# A nanobody interface on a Corynebacterium methyltransferase

The nanobody covered a surface made of an extended strand, neighbouring helices and a few bordering loops, where leucines lay beside charged side chains. The target was methylated-DNA--[protein]-cysteine S-methyltransferase from Corynebacterium, a DNA repair protein. All structures and binding outcomes here were estimated by computation, and none was measured.

Target sequence: MLAHSTYTSPTGNYILCAHNDSVCGIWRDEQAPKKHLTQATANPNHPTLKNLSTWLDKYFAGENPDPTTLKLQLEGTSFQLLVWEELLTIPYGHTESYGAIARRVAKRVGKPNMSAQAIGGAVGKNPISIVIPCHRVVGAKGQLTGYAGGIATKQWLLEHEHKHGFTT

Starting nanobody (VHH), 120 residues: QVQLQESGGGLVQAGGSLRLSCAASGSATAQHTHGWYRQAPGKQRELLASIEMHIGVLYADSVKDRFTISRDNAKNTVYLQINSLKPEDTAVYYCNSLRTSRNQWYKQYWGQGTQVTVSS

This is the structural model for those sequences.
Amino acid sequence: MLAHSTYTSPTGNYILCAHNDSVCGIWRDEQAPKKHLTQATANPNHPTLKNLSTWLDKYFAGENPDPTTLKLQLEGTSFQLLVWEELLTIPYGHTESYGAIARRVAKRVGKPNMSAQAIGGAVGKNPISIVIPCHRVVGAKGQLTGYAGGIATKQWLLEHEHKHGFTT
Amino acid sequence: QVQLQESGGGLVQAGGSLRLSCAASGSATAQHTHGWYRQAPGKQRELLASIEMHIGVLYADSVKDRFTISRDNAKNTVYLQINSLKPEDTAVYYCNSLRTSRNQWYKQYWGQGTQVTVSS
Repeated sequence: MLAHSTYTSPTGNYILCAHNDSVCGIWRDEQAPKKHLTQATANPNHPTLKNLSTWLDKYFAGENPDPTTLKLQLEGTSFQLLVWEELLTIPYGHTESYGAIARRVAKRVGKPNMSAQAIGGAVGKNPISIVIPCHRVVGAKGQLTGYAGGIATKQWLLEHEHKHGFTT
Repeated sequence: QVQLQESGGGLVQAGGSLRLSCAASGSATAQHTHGWYRQAPGKQRELLASIEMHIGVLYADSVKDRFTISRDNAKNTVYLQINSLKPEDTAVYYCNSLRTSRNQWYKQYWGQGTQVTVSS
């Protein structure tokens, strides 16, 4: 059973999506997959979506809410899943390069190397914005090379985390 | 150290089901990420499903709706229920335990694998 709600934030509006009792999506309004929107029932009182909204409230208030209070359900290619699991290891207020992620994924599957471009593709397909911290992946010299919600949003999120990373 | 022992593989007809088990011993913890992978002859190893107590579950598109990962913390065992099996599911199935720490980044533990053969 798919359910959705809207979340208003300093960086714009998001569509929040739950599959049964698990979070399965956080997207900017225009980027939510049509199949999720057409198959999901609007339900702002859904317990999972309310818990997610509370988590996001804490995040945007400058806290570092514990992502393990959220139950996630992810589906994707084997490669996408590996990349998203790696993103979840990047701590609040920190960044990683696409190359560093590529090296870790390659080691995990027993390959000598992995394309940083391929990593970028999977990072861009992240279904659960903010909670899976794709905004924390940058170029080798710290470049903000892309973000599904726009580079301005990525910059805002990184600055937000940096500003508050030493208080919590 | 972590030791992983898979079991539950075998020969099954198309449309059948198996339950694969991965018993962990040693220093394995619930905070590890546990995954099931498979490797068919001549193909790259692929992640099928993953479970972490605090993150939840992940499924590859190729097996969603047919495979279910679960965990029994009391037995320190991770299961993969594999239903509606097809000949293309024939492979060696491996369980994996992944630990990340400051001095053991990507410390991976693999089982020996269990063969699943699906006849048409």

Residues are numbered sequentially along each chain, without an antibody numbering scheme. In the starting model, the binder's CDR2 ran along the target's strand and made backbone hydrogen bonds with L72, L74 and G76. Binder framework residues met target S78, L81 and L82, while CDR3 reached target E86, R104 and R108. Each variant was made from, and compared with, the parent sequence, meaning the best design up to that point.

## The CDR2 strand and the flanking loops

The first variant was V57I/L58A/Y106L. Binder V57 had paired its backbone with target L72 and L74, and binder L58 had rested against target L74, L81 and E85. In CDR3, Y106 had hydrogen-bonded to target E86 and lain against R104. My read of the prediction was a probable loss of affinity. The variant could not be placed reliably on the target, so its contacts were unknown. It had given up both nonpolar bulk and a hydroxyl, but no single mutation could be blamed.

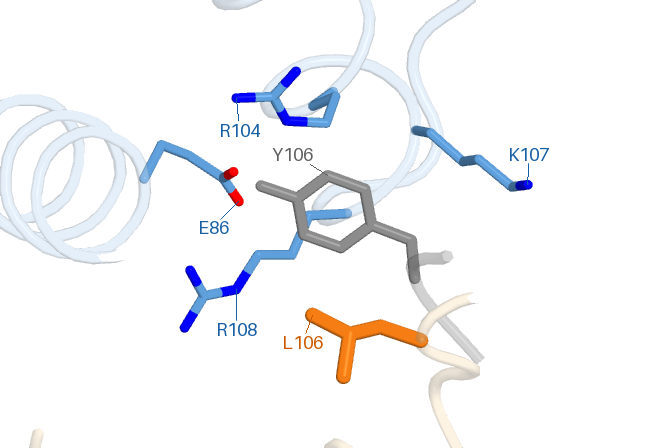
Y106L is laid onto the parent's pose near target E86, R104, K107 and R108, with the old side chain gray, the new one orange and target residues blue. These views use one predicted model apiece and draw its polar contacts as dashes; a bond that most other predictions lack is treated as absent in the text.

L58V/Y106F altered the same leucine over target L74 and L81 and the same tyrosine at target E86. Set against the parent sequence, this variant was predicted to be a weaker binder. Again no dependable pose emerged. Valine is shorter than leucine and phenylalanine cannot donate a hydrogen bond, though whether either difference mattered was unresolved.

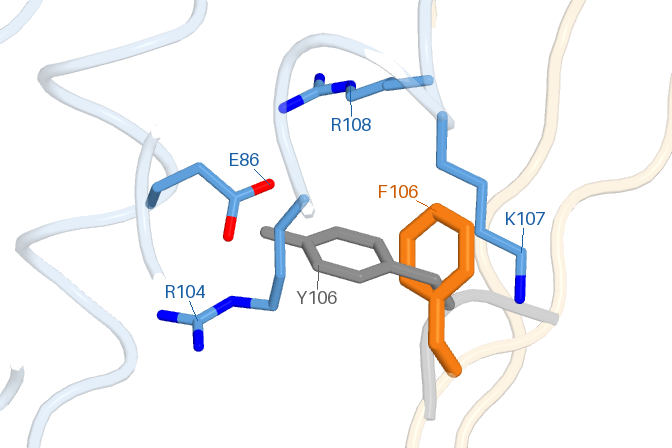
Y106F is overlaid on the parent's pose, with target E86, R104, K107 and R108.

T33Y/G56D changed CDR1 residue T33, which had only grazed target E85, and CDR2 residue G56, which had only grazed target L72. The pair was computed to underperform the parent. Its position on the target was uncertain. A large ring may have crowded the interface, or a carboxylate may have been unwelcome beside a leucine.

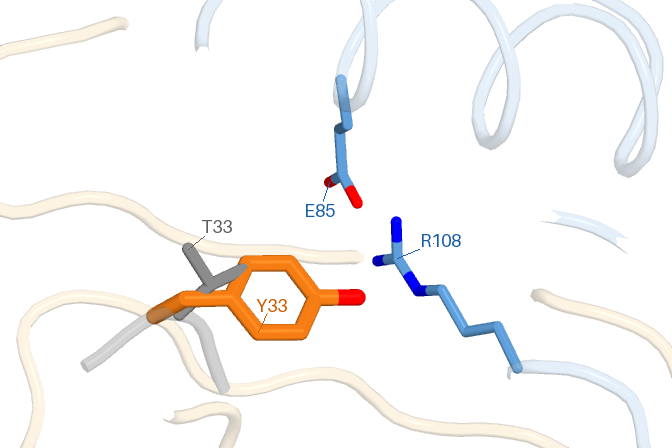
T33Y is superimposed on the parent's pose beside target E85 and R108.

V57I was then tried alone, at the binder residue whose backbone paired with target L72 and L74. In this binder, the mutation reduced predicted binding. With no trustworthy pose, the cause could only be inferred: isoleucine can make the same backbone bonds, so its extra carbon may have fitted poorly. The starting design remained the parent.

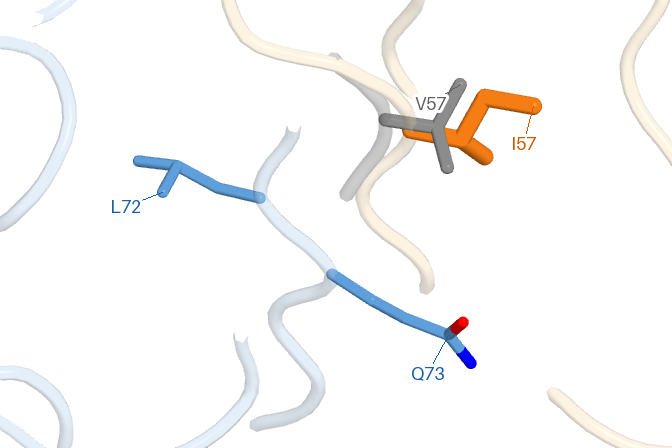
V57I is shown with target L72 and Q73.

## Nonpolar contacts at the strand and helices

Next came G56I, at the CDR2 glycine that had scarcely reached target L72. It helped modelled binding by a large margin and was carried forward. The new isoleucine packed against target L72. Binder I55 also picked up target K71 and binder Y59 picked up target Q73, while binder H54 lost its contact with target T68. The side chain probably covered nonpolar surface that glycine had left open, and its β-branching may have favored the extended backbone needed for strand pairing.

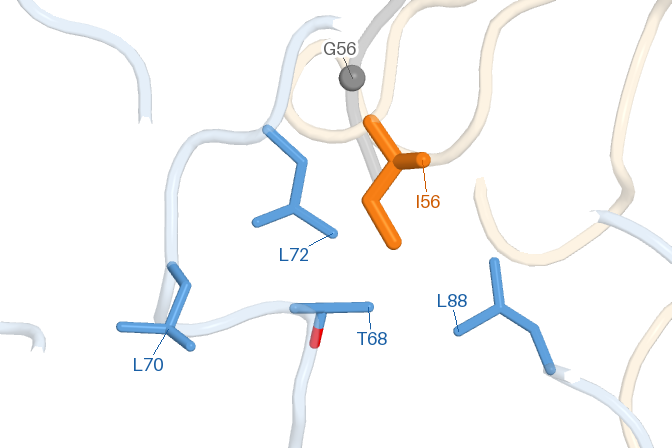
G56I is shown among target T68, L70, L72 and L88.

L98N replaced the CDR3 leucine that had leaned on target R108. With this mutation in place, the binder was expected to hold the target much more loosely. Asparagine made only a glancing contact with that arginine. An arginine has a nonpolar stem beneath its charged tip, and a short, polar side chain was probably a poor partner for it.

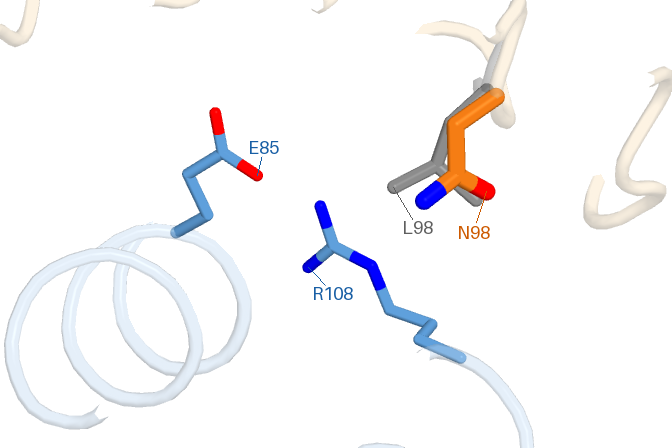
L98N is shown with target E85 and R108.

L58F/R102L changed binder L58, seated on target L74, L81 and E85, and CDR3 residue R102, which had lain against target P91. My read was a probable large loss in computed affinity. No reliable pose was found. The ring may have been too bulky for the leucine's site, or the shorter residue at binder position 102 may have fallen short of the proline.

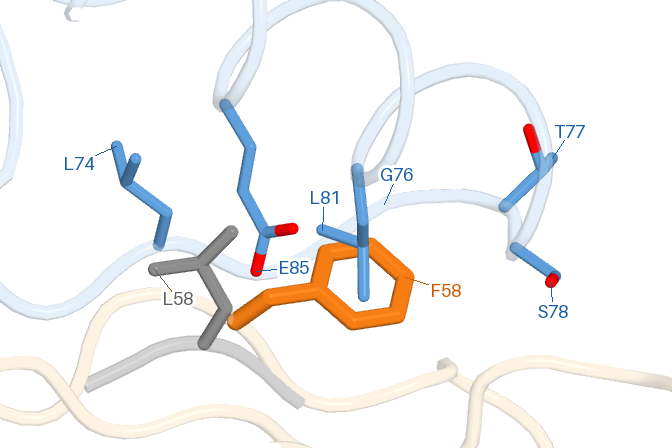
L58F is laid onto the parent's pose among target L74, G76, T77, S78, L81 and E85.

## Around the start of the target's strand

In I55L/L58A/Y106F, the replaced binder I55 had touched target T68 and K71 and paired its backbone with L72. Binder L58 had covered target L74, L81 and E85, and binder Y106 had bonded to target E86. Compared with the parent, the variant was modelled as a roughly equivalent binder, and it was not kept. Binder L55 retained the backbone bond without the packing, A58 still met target L74 and L81, and F106 lost the hydrogen bond and just brushed target R104. Neither L58 nor the Y106 hydroxyl was therefore indispensable in this background, although gains and losses among the mutations may have cancelled.

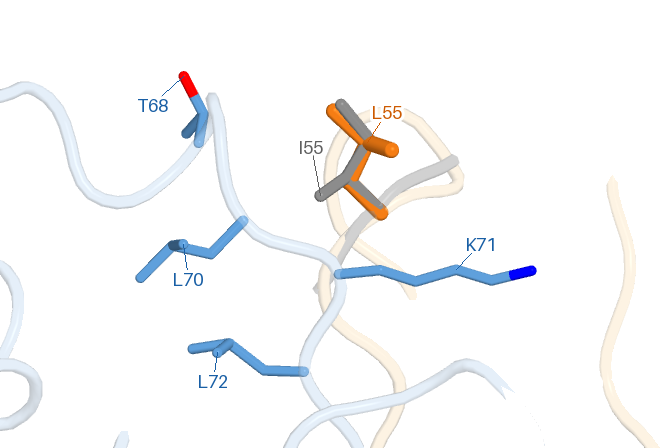
I55L is shown with target T68, L70, K71 and L72.

I55N/T100N again replaced the binder isoleucine at target T68, K71 and L72, along with CDR3 residue T100, which had lightly touched target T89. Its predicted standing was far below the parent's. Binder N55 lost both the packing and the backbone bond, keeping only a faint contact with target L72. Binder N100 settled against target T89, binder H54 regained target T68, and binder I56 reached target L88. These additions evidently did not compensate. Frayed strand pairing at position 55 was the likelier cause, but the mutations were not separated.

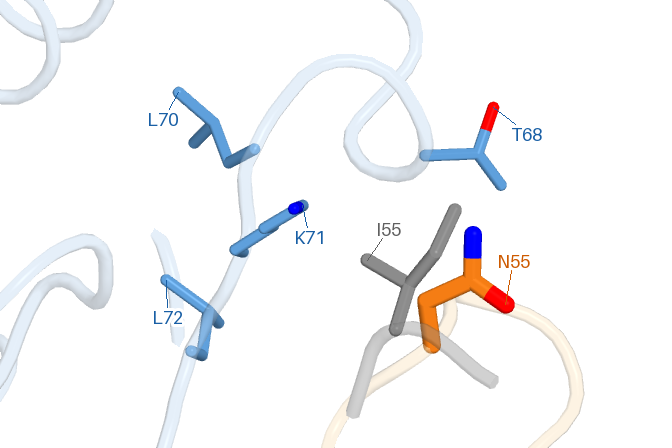
I55N is shown beside target T68, L70, K71 and L72.

## The helical face and CDR2

L58V/L98I exchanged the binder leucine over target L74, L81 and E85 and the one against target R108. In this binder, the pair sharply reduced predicted binding. No pose could be trusted. Both replacements stayed nonpolar but branched closer to the backbone, so shape may have been the problem at either site.

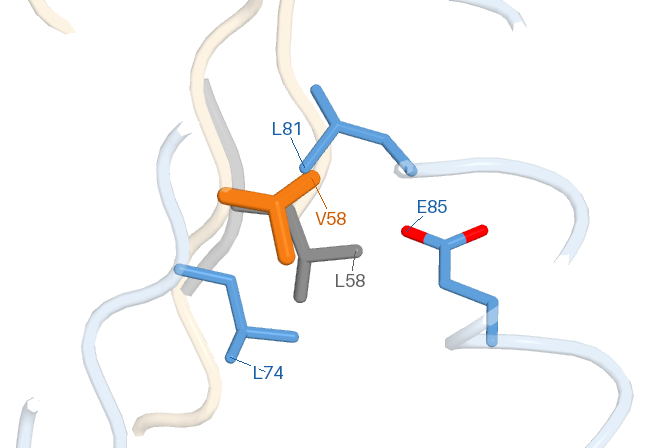
L58V is shown with target L74, L81 and E85.

The next variant was I55L/L98R/K107V. Binder I55 had contacted target T68, K71 and L72, binder L98 had rested on target R108, and binder K107 had no persistent target contact. The combination helped computed binding and became the parent sequence. Binder L55 kept the isoleucine's contacts, and binder V107 stayed clear of the target. Binder R98 formed a salt bridge with target E85 and still packed on target R108, despite their like charges, while binder Q108 lost its packing on that arginine. A long side chain plausibly preserved the contact that asparagine had weakened while also reaching the glutamate, though this variant alone could not assign credit.

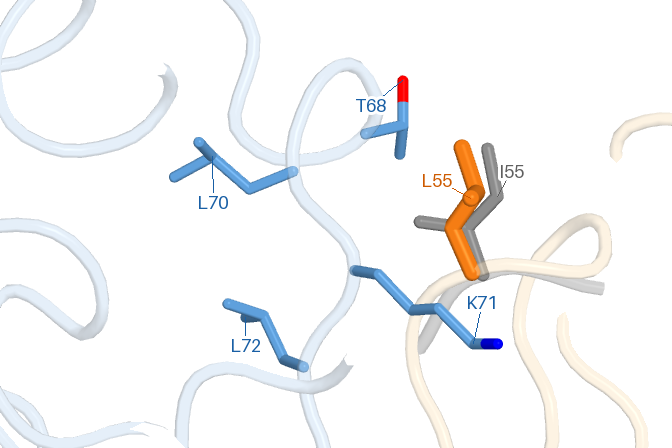
I55L is drawn among target T68, L70, K71 and L72.

L55I reversed one of those mutations, at the binder leucine that touched target T68 and K71 and paired with L72. With isoleucine restored, the binder was predicted to bind far more loosely, so leucine stayed. Isoleucine made the same contacts, which left the difference unexplained. The comparison did isolate a strong computed preference for leucine at position 55 in this background.

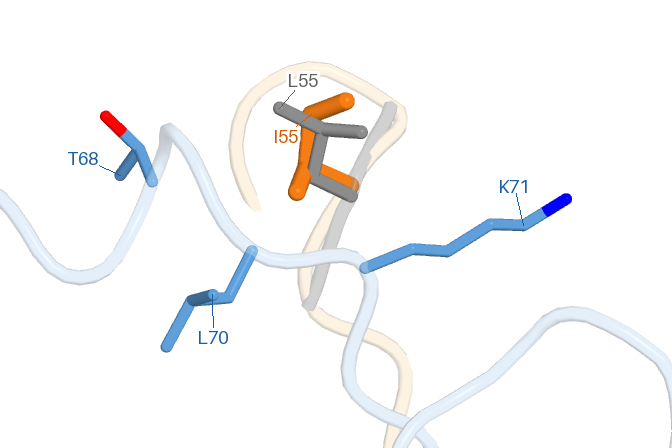
L55I is shown with target T68, L70 and K71.

M53G/V57T changed binder M53, which had lain against target T68, and binder V57, paired with target L72 and L74. My read of the models was a probable gain in affinity, and both mutations were carried forward. Binder T57 kept the strand pairing and added a hydrogen bond to the backbone of target L72. Binder G53 had no lasting target contact, binder L55 gained target T69 and L70, and binder I56 lost target P67. Threonine is close to valine in size, so it may have supplied a hydroxyl without the extra bulk of isoleucine. Glycine may equally have let the loop settle, and neither mutation was tested alone.

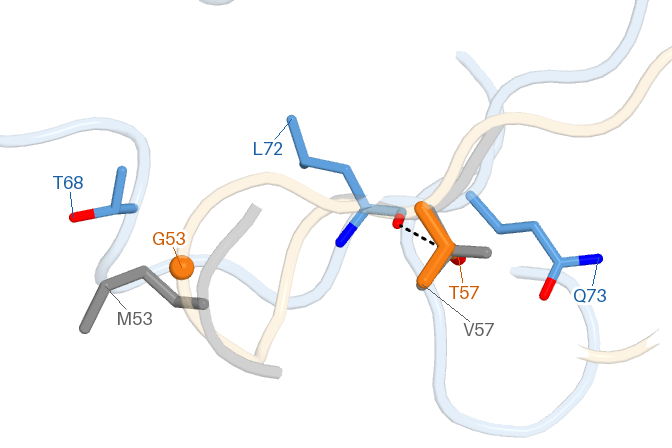
V57T and M53G are shown with target T68, L72 and Q73.

## The edges of the interface

R102K replaced the CDR3 arginine that had rested on target P91. Set against the parent, this variant was predicted to be a much weaker binder. Lysine kept the positive charge but hardly met the proline. The longer reach and flat guanidinium group of arginine probably mattered more than charge alone.

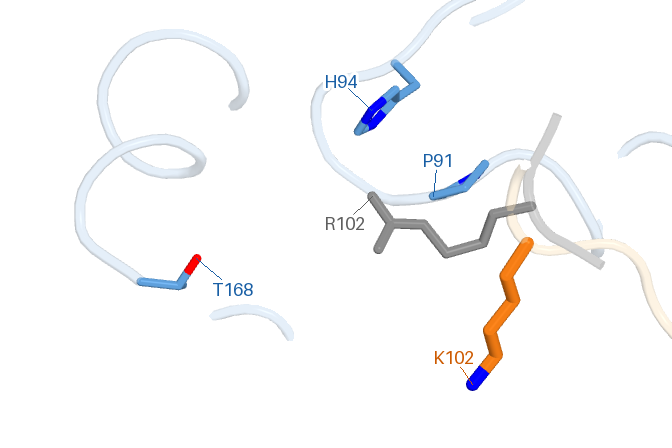
R102K is shown with target P91, H94 and T168.

Q31F/T33A changed CDR1, where Q31 had no consistent target contact and T33 had skimmed target E85. The pair approximately matched the parent in the predictions and was not kept. Neither new residue engaged the target, and binder E52 lost its contact with target T68. These CDR1 side chains seemed to contribute little.

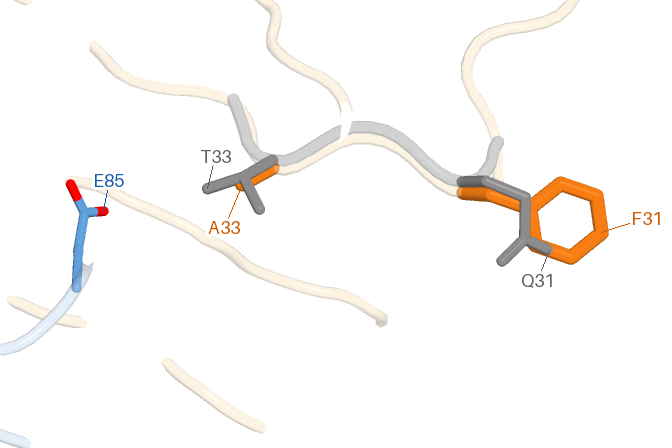
T33A and Q31F are shown with target E85.

Q31F was also tried alone, replacing the binder glutamine that had stayed off the target. In this binder, it did not appreciably alter predicted binding, and the parent was retained. Phenylalanine likewise found no steady partner, presumably because the position lay too far from the surface.

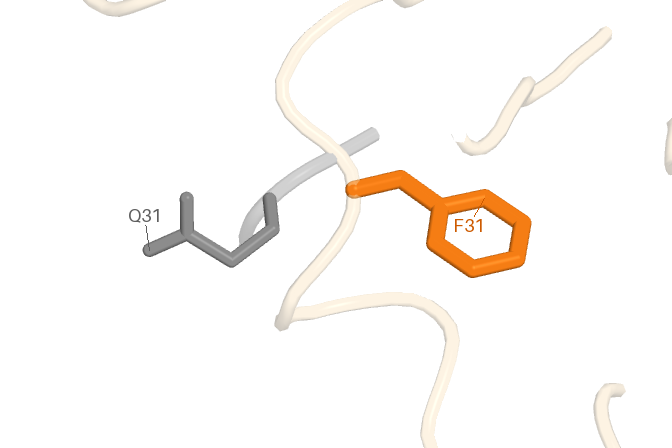
Q31F is shown with no target residue close enough to be drawn.

## The complex and the target's preferences

The best design overall carried M53G/I55L/G56I/V57T/L98R/K107V. It was predicted to bind far better than the starting nanobody, with a confidently modelled interface.

Final sequence: QVQLQESGGGLVQAGGSLRLSCAASGSATAQHTHGWYRQAPGKQRELLASIEGHLITLYADSVKDRFTISRDNAKNTVYLQINSLKPEDTAVYYCNSRRTSRNQWYVQYWGQGTQVTVSS

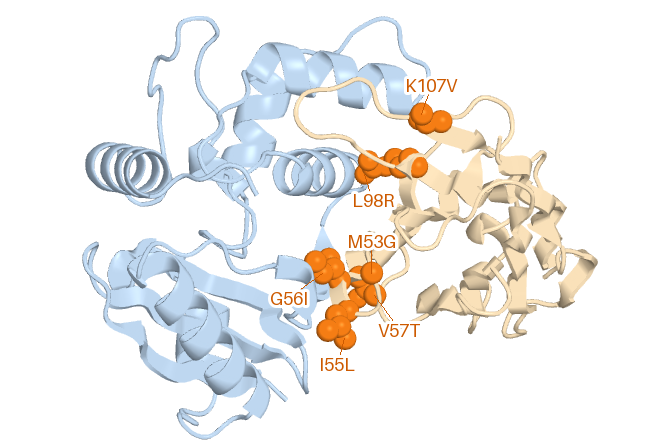
The whole final complex is shown with the target pale blue, the binder pale orange and the side chains that differ from the start as orange spheres.

The predictions favored a binder that paired CDR2 with the backbone of target L72, L74 and G76. Along that stretch, they favored leucine at binder position 55 and isoleucine at 56, the mutations best supported by individual tests. Threonine suited position 57, at least alongside glycine at 53. Leucine at binder position 58 was the conservative choice over target L74 and L81, although alanine was tolerated in one combination.

Away from the strand, the models favored a long side chain at binder position 98, with arginine spanning target E85 and R108, and arginine at 102 against target P91. The final model also retained binder L47 on target L81 and L82, and polar pairings of binder S50, K64 and Y106 with target E85, E75 and E86, respectively. Of these binder residues, only Y106 had been varied.

The predictions argued against isoleucine at binder positions 55 and 57, asparagine at 98 and lysine at 102. Asparagine at 55, aspartate at 56, and valine or phenylalanine at 58 were also suspect, though they were seen only in combinations. The CDR1 mutations offered no predicted gain.